The target is a bacterial DUF6429 domain-containing protein, and the binder is a nanobody of 119 residues. In its starting form, the nanobody has no reliably predicted way of sitting on the target. Every structure and outcome here reflects a computational model's reading of the interface, and none comes from an experiment.

Target sequence: MDKIKDEDSVQISNAKIDAKDALEELTLMLLYLTRFYFDNYCKKENIFSSWKSYDFDTLNKLDDADFIIQSRRSYKIKSVTLTDSGVEKARELLAKYGIEEKTQS

Starting nanobody: QVKLQESGGGLVQPGESLTLSCAVSVRDFKYYELGWYRQAPGKQREMVASILPNGYTDYLDSVKGRFTVSRDNTKNTVKLQMNSLKPEDTAIYYCNAYLTHKGREYDYWGQGTQVTVSS

Modelled complex:
């Protein structure tokens, strides 16, 4: 009746967030924390970019949520643009996780 | 109602220059990927130049160094400066504005403007 359980497996009985949701939140925070301006034009327009070195499915979900914008040639283009809503959401997530960014005002 | 209005096409001699302009009536213009495409008779439409929201540009190999794409987010315009025009640049030039927003694709095209470089 009872099968032998894998005692090395991790079981989380009181998980507060699903791993896939955490991946999306963590990825958005990483994109935000590594953001940059490509040039003076972007700096004047407050248009942030970030390099896309993350899971494609996760990036697509962030794009679907309007937090980032990907090029129609996303397989060639190595960067994404953060939207105003993506920046706002990332700042909310930093506060949620207790991450302070005093050096990036 | 979204409209893309191209202007600046015409007939020129080889080696001359033209500036194409496109007025793009969209909300949140700064987030659109903008581009110029062209189609010559009997050929497929091809990308000539594109410019991302972050200012990154890309060009068809045969126009690199001769054509320059730029955008003005204040005037909601995208321009194509075409220098050293050649007969093979003869085509209808189309303005394009592309954005994925909340899982939807917005892919808008102008009606095109004719560029003719006499042989």
């Amino acid at each position: 009746m009872d099968k032998i359980k894998d005692e090395d497996s991790v079981q989380i009985s009181n998980a507060k967030i699903d791993a896939k949701d955490a991946l999306e939140e963590l990825t958005l925070m990483l994109l935000y924390l590594t953001r940059f301006y490509f040039d003076n034009y972007c700096k004047k327009e407050n248009i942030f970019s970030s390099w896309k070195s993350y899971d494609f499915d996760t990036l697509n979900k962030l794009d679907d949520a309007d937090f980032i914008i990907q090029s129609r040639r996303s397989y060639k283009i190595k960067s994404v643009t953060l939207t105003d809503s993506g920046v706002e959401k990332a700042r909310e997530l930093l506060a949620k996780y207790g991450i302070e960014e005093k050096t990036q005002s | 109602q979204v409209k893309l209005q191209e202007s600046g096409g015409g007939l020129v001699q080889p080696g001359e220059s033209l500036t194409l302009s496109c007025a793009v009536s969209v909300r949140d213009f700064k987030y659109y990927e903008l581009g110029w495409y062209r189609q010559a008779p009997g050929k497929q439409r091809e990308m000539v130049a594109s410019i991302l929201p972050n200012g990154y540009t890309d060009y068809l190999d045969s126009v690199k160094g001769r054509f320059t794409v730029s955008r003005d987010n204040t005037k909601n315009t995208v321009k194509l400066q075409m220098n050293s025009l050649k007969p093979e640049d003869t085509a209808i030039y189309y303005c394009n504005a592309y954005l994925t927003h909340k899982g939807r694709e917005y892919d808008y095209w102008g009606q095109g403007t004719q560029v003719t470089v006499s042989s």

Residues are numbered sequentially along each chain, with no antibody numbering scheme. Each swap is in the nanobody, and each candidate is built from the best design so far and compared with it.

Incorporating E33Q/G103R is predicted to reduce affinity. The first swap removes a negative charge from CDR1, and the second puts a long, positive side chain in place of a flexible CDR3 glycine. Neither this candidate nor the starting design settles into a dependable pose, so contacts cannot explain the drop. The starting design stays.

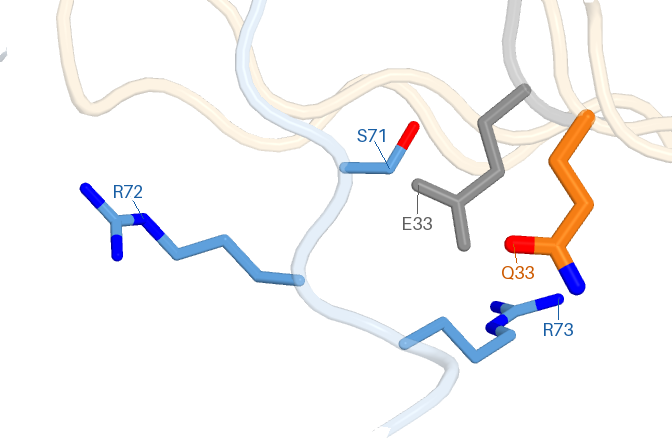
E33Q beside target Ser71, Arg72 and Arg73, with the old side chain in gray, the new one in orange and the target's residues in blue. Only one of the repeated predictions is pictured each time, with dashes for its possible hydrogen bonds; the text follows the consensus of the predictions, so the two can differ.

The L52N/G103H variant probably binds the target about as well as the starting design, according to the prediction. Contacts do come into view: the nanobody's Asn52, in CDR2, grazes target Ile77, and its His103 rests against target Asp64. These light touches bring no overall gain, and neither swap is kept.

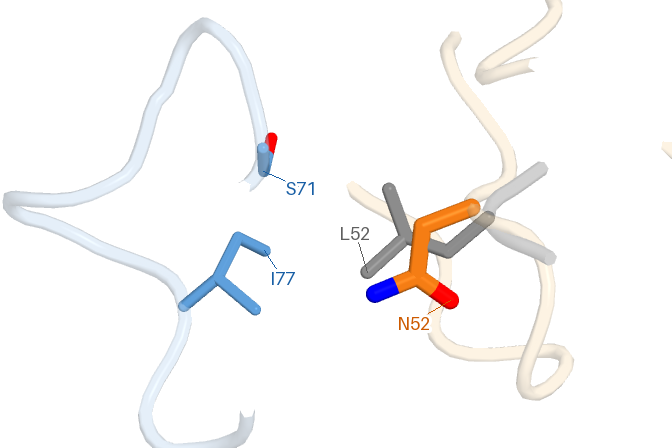
L52N with target Ser71 and Ile77.

H101R, in the nanobody's CDR3, is predicted to favor binding. With histidine here the pose is uncertain, whereas Arg101 lies against target Asp66 and forms a salt bridge with it. Arginine reaches farther than histidine and stays positively charged at neutral pH, which suits the target's acidic stretch of Asp63, Asp64 and Asp66. The new charge pair plausibly anchors the loop, and H101R is carried forward.

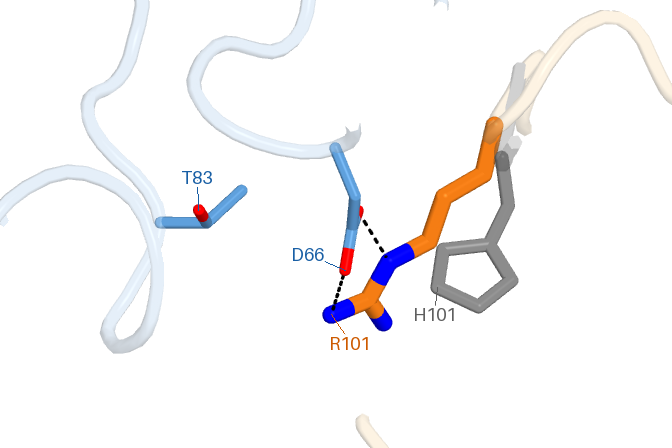
H101R with target Asp66 and Thr83.

The L52T/K102E variant is expected to bind less tightly than the best design so far. Before the swaps, the nanobody's Leu52 leans on target Ser71 and Ile77, and its Lys102 on target Asp66. Afterward the pose can no longer be trusted. Threonine offers less hydrophobic surface, and glutamate brings a negative charge to the acidic stretch. Either could be responsible, and both are dropped.

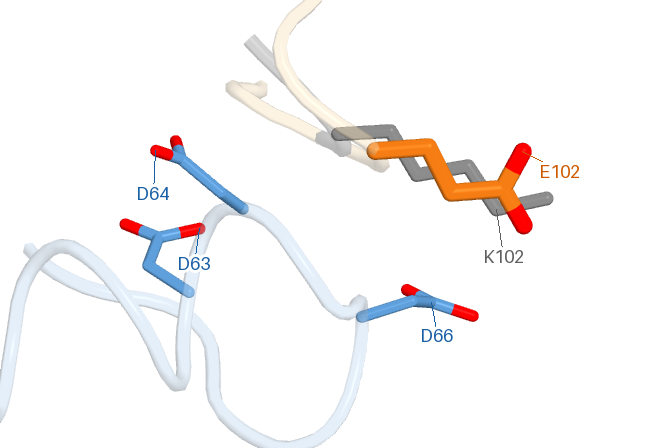
K102E with target Asp63, Asp64 and Asp66.

L99H against the best design so far comes out equivalent in predicted affinity. Histidine at this CDR3 position lies against target Ile69, just as leucine does. Elsewhere, the nanobody's Glu33 gains contact with target Ser71, Thr100 hydrogen-bonds to target Asp63, and Asp107 pairs with target Arg72, while Arg101 loses its packing against target Asp66. The gains and the loss seem to cancel, so Leu99 stays.

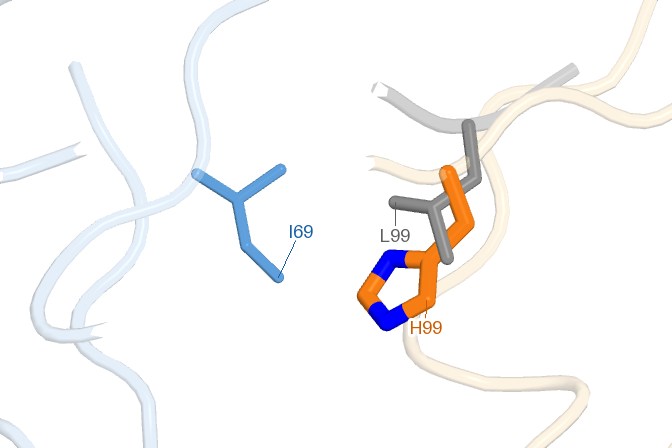
L99H with target Ile69.

Incorporating K30R/L52S/R101L lowers the computed affinity. The swaps alter all three CDRs, at Lys30 on target Ile47, Leu52 on target Ser71 and Ile77, and Arg101 on target Asp66, and no dependable pose remains. Leucine cannot form the salt bridge to Asp66, and serine covers little of an isoleucine. Both are reasonable suspects, but the combination does not separate them from K30R. The candidate is set aside.

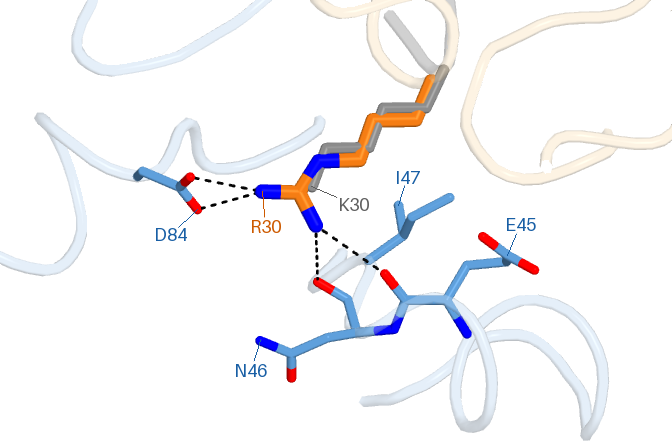
K30R with target Glu45, Asn46, Ile47 and Asp84.

The Y31E/G103P variant is modelled as binding the target worse. In CDR1, the nanobody's Tyr31 spreads over target Ile69, Thr81 and Thr83 and hydrogen-bonds to the backbone of target Asp84, while Gly103 only brushes target Asp64. With the swaps, the pose becomes uncertain. Glutamate replaces a broad ring with a charge near an aspartate, and proline restricts the CDR3 backbone, so there are two possible causes. Neither swap is kept.

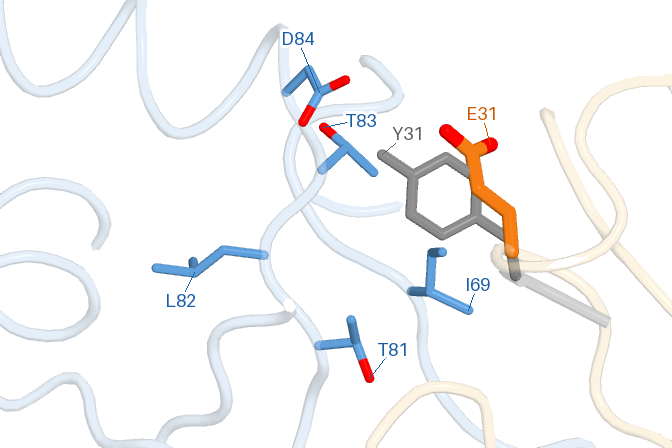
Y31E with target Ile69, Thr81, Leu82, Thr83 and Asp84.

N54E/G103R, spanning CDR2 and CDR3, favors binding in the prediction. Glu54 keeps asparagine's contact with target Phe38 but gives up its hydrogen bond to target Ser79. Arg103 goes well beyond glycine's faint touch, lying against target Asn60 and forming a salt bridge with target Asp64.

Other nanobody residues adjust too. Framework Arg71 and Asn73 reach target Tyr41 and Glu45, respectively, and Arg101 shifts its packing from target Asp66 to Ile69. Glu33 and Asn96 lose their hydrogen bonds to target Ser71 and Arg72. The added salt bridge is an appealing explanation, but G103R also appeared in the weaker E33Q candidate, so the credit belongs to the pair in this setting. Both swaps join H101R.

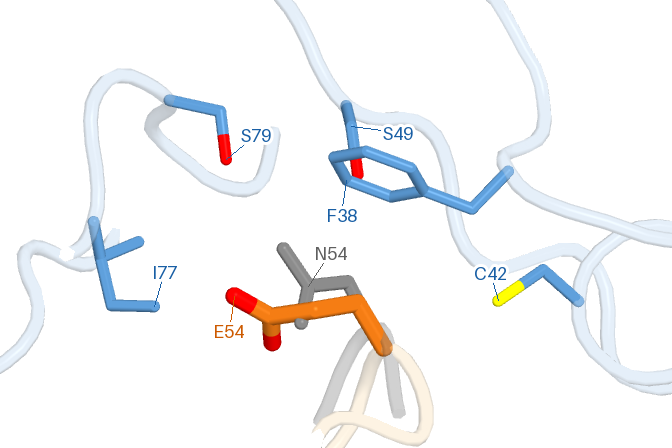
N54E with target Phe38, Cys42, Ser49, Ile77 and Ser79.

The S50D/T100N variant is expected to bind about as well as the best design so far. In CDR2, Asp50 turns serine's hydrogen bond with target Arg73 into a salt bridge, while in CDR3, Asn100 stays as loosely engaged as threonine. The nanobody's Glu33, however, loses its own salt bridge to Arg73 and turns to target Ser71 and the backbone of Arg72. Lys102 and Arg103 also give up contacts with target Asp63 and Asn60. One charge pair appears simply to replace another, and the swaps are left behind.

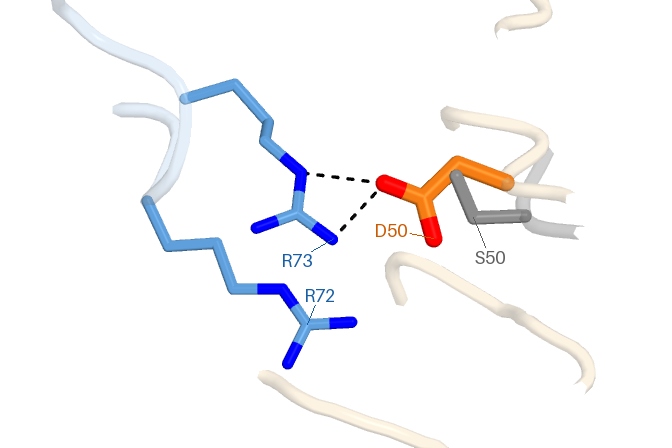
S50D with target Arg72 and Arg73.

K30Y/L52Y/K102H against the best design so far is predicted to be much stronger. Where Lys30 meets only target Ile47, Tyr30 also covers Tyr41 and Cys42 on a target helix. Leu52 lies against target Arg73 and Ile77, and Tyr52 against Ser74 and Ile77. Lys102 touches target Asp66 and bonds through its backbone to Asp63, whereas His102 hydrogen-bonds to the backbone of target Asp64 and nestles against Ala65 and Asp66.

The pose shifts as well. The nanobody's Glu33 regains its hydrogen bond to target Ser71, Glu54 reaches target Ile77, and Tyr98 settles against target Arg73. In exchange, Tyr31 loses its bond to target Asp84, Glu33 its salt bridge to target Arg72, and Ser50 its bond to target Arg73. Broad rings covering hydrophobic patches probably help, although no swap's share is isolated here. All three are carried forward.

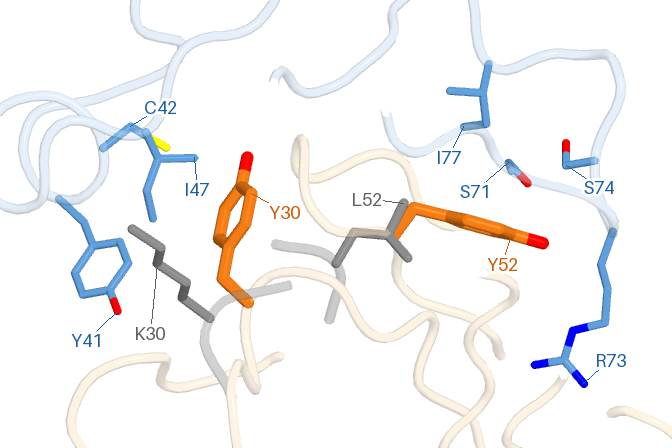
K30Y/L52Y with target Tyr41, Cys42, Ile47, Ser71, Arg73, Ser74 and Ile77.

Incorporating E54V is predicted to reduce affinity. Valine might seem a natural partner for target Phe38 and Ile77, but it touches the same residues that glutamate does, so the contacts do not explain the loss. Glutamate's length, or its charge near the target's basic loop, may matter. Glu54 stays.

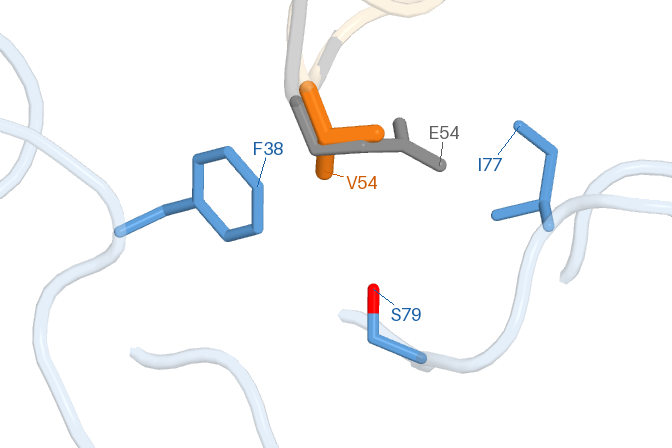
E54V with target Phe38, Ile77 and Ser79.

The N96Q/T100S variant binds about equally well in the model. Both CDR3 swaps are conservative: Gln96 preserves asparagine's hydrogen bond to target Arg73, and Ser100 rests on target Arg72 as threonine does. These positions seem to tolerate small changes in size, but with nothing gained, the best design so far is unchanged.

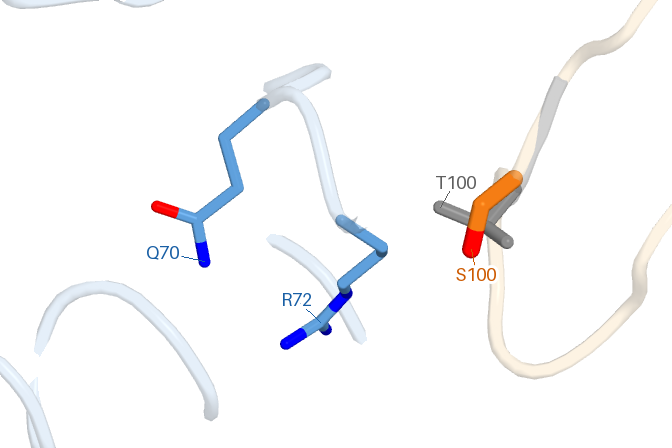
T100S with target Gln70 and Arg72.

Y52R, within CDR2, strongly disfavors binding in the prediction. The nanobody's Tyr52 sits against target Ser74 and Ile77, and with arginine in its place the complex has no reliable pose. This single swap shows how sensitive the position is. It likely hurts both by removing the ring and by adding positive charge near a target loop that already carries Arg72, Arg73 and Lys76. Tyr52 is retained.

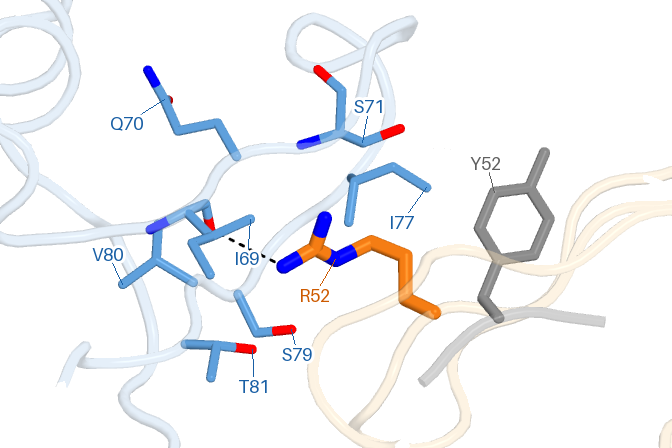
Y52R with target Ile69, Gln70, Ser71, Ile77, Ser79, Val80 and Thr81.

The Y52P/R101A/R103K variant is expected to bind far less tightly than the best design so far. Pro52 still touches target Ile77 but no longer reaches Ser74. Ala101 makes no lasting contact, giving up arginine's packing on target Asp66 and Ile69 and its salt bridge to Asp66. Lys103 stays against target Asp64 but, despite its charge, forms no salt bridge. The nanobody's His102 trades its contact with target Ala65 for a hydrogen bond to Asp66, which apparently cannot offset these combined losses. None of the swaps is kept.

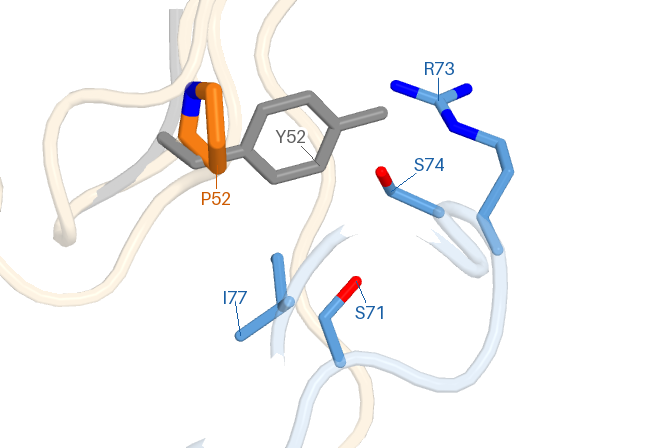
Y52P with target Ser71, Arg73, Ser74 and Ile77.

Y30W/R103H against the best design so far is weaker in predicted binding. Trp30 keeps tyrosine's contacts with target Tyr41, Cys42 and Ile47 and extends to Thr81. His103 remains beside target Asp64 but lacks arginine's salt bridge. That loss may outweigh the wider ring, or tryptophan may itself fit less well, and the paired swaps cannot tell us which. Tyr30 and Arg103 stay.

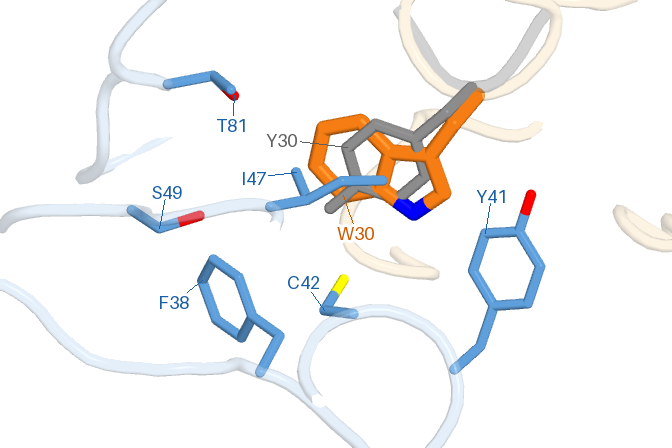
Y30W with target Phe38, Tyr41, Cys42, Ile47, Ser49 and Thr81.

Incorporating Y52N is computed to lower affinity. Asn52 holds on to target Ile77 but loses Ser74, and its CDR2 neighbors loosen: Glu54 leaves target Ile77, and Tyr56 leaves target Lys76. This suggests that the tyrosine ring helps seat the surrounding loop as well as making contacts of its own. The swap is discarded.

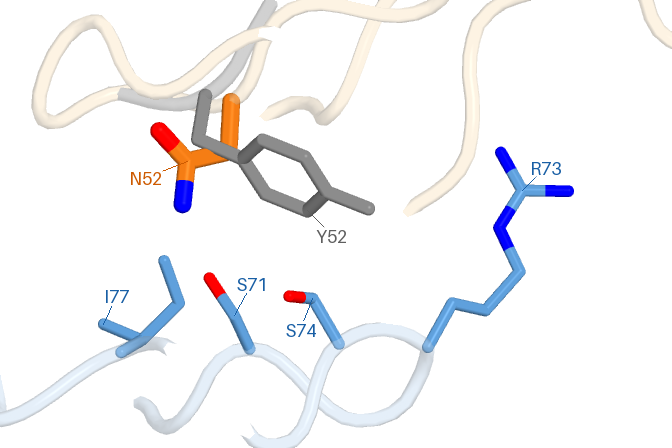
Y52N with target Ser71, Arg73, Ser74 and Ile77.

The Y30A/Y56F/Y98D variant is predicted to bind the target far worse. Beforehand, the nanobody's Tyr30 covers target Tyr41, Cys42 and Ile47, Tyr56 lies on target Lys76 and Ile77, and Tyr98 on target Arg73. Afterward there is no dependable pose. Phenylalanine removes only a hydroxyl, so the rings lost at positions 30 and 98 are the likelier causes, even though aspartate could in principle pair with an arginine. These swaps are dropped.

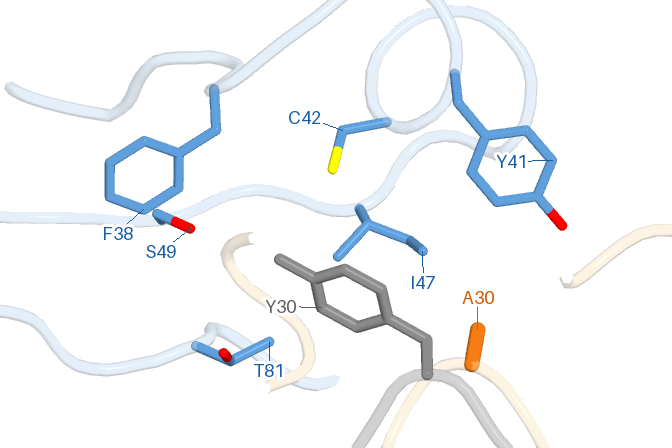
Y30A with target Phe38, Tyr41, Cys42, Ile47, Ser49 and Thr81.

The best design overall is K30Y/L52Y/N54E/H101R/K102H/G103R. It is predicted to bind far better than the starting nanobody, and its interface is modelled with confidence.

Final nanobody: QVKLQESGGGLVQPGESLTLSCAVSVRDFYYYELGWYRQAPGKQREMVASIYPEGYTDYLDSVKGRFTVSRDNTKNTVKLQMNSLKPEDTAIYYCNAYLTRHRREYDYWGQGTQVTVSS

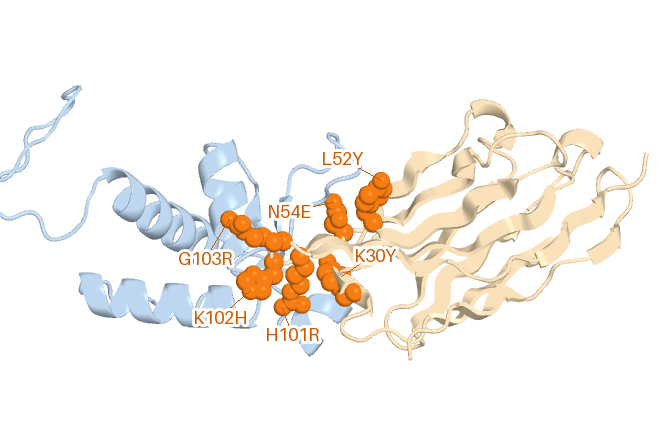
The whole final complex, with the target in pale blue, the nanobody in pale orange and the side chains that differ from the start as orange spheres.

Against this target, the predictions favor aromatic rings on the hydrophobic patches. In CDR1, Tyr30 covers target Tyr41, Cys42 and Ile47, and Tyr31 covers target Ile69 and Thr81. In CDR2, Tyr52, Glu54 and Tyr56 gather around target Ile77. Single swaps support tyrosine over arginine or asparagine at position 52, and glutamate over valine at 54.

They also favor matching each charged region. The target's acidic stretch suits long, positive side chains in CDR3, with Arg101 on Asp66, Arg103 on Asp64 and His102 bonding to the target backbone between them. Target Arg73 suits acidic, polar and aromatic partners, supplied by the nanobody's Glu33, framework Tyr37, Asn96 and Tyr98, and adding an aspartate at position 50 shows no benefit in the pairing tried.

The clearest things to avoid are a positive charge or a small polar residue in place of Tyr52. Candidates that strip the rings from positions 30, 31 or 98, put an acid at 102, or replace the arginines at 101 or 103 are also predicted to bind less well, though that evidence comes from combined swaps.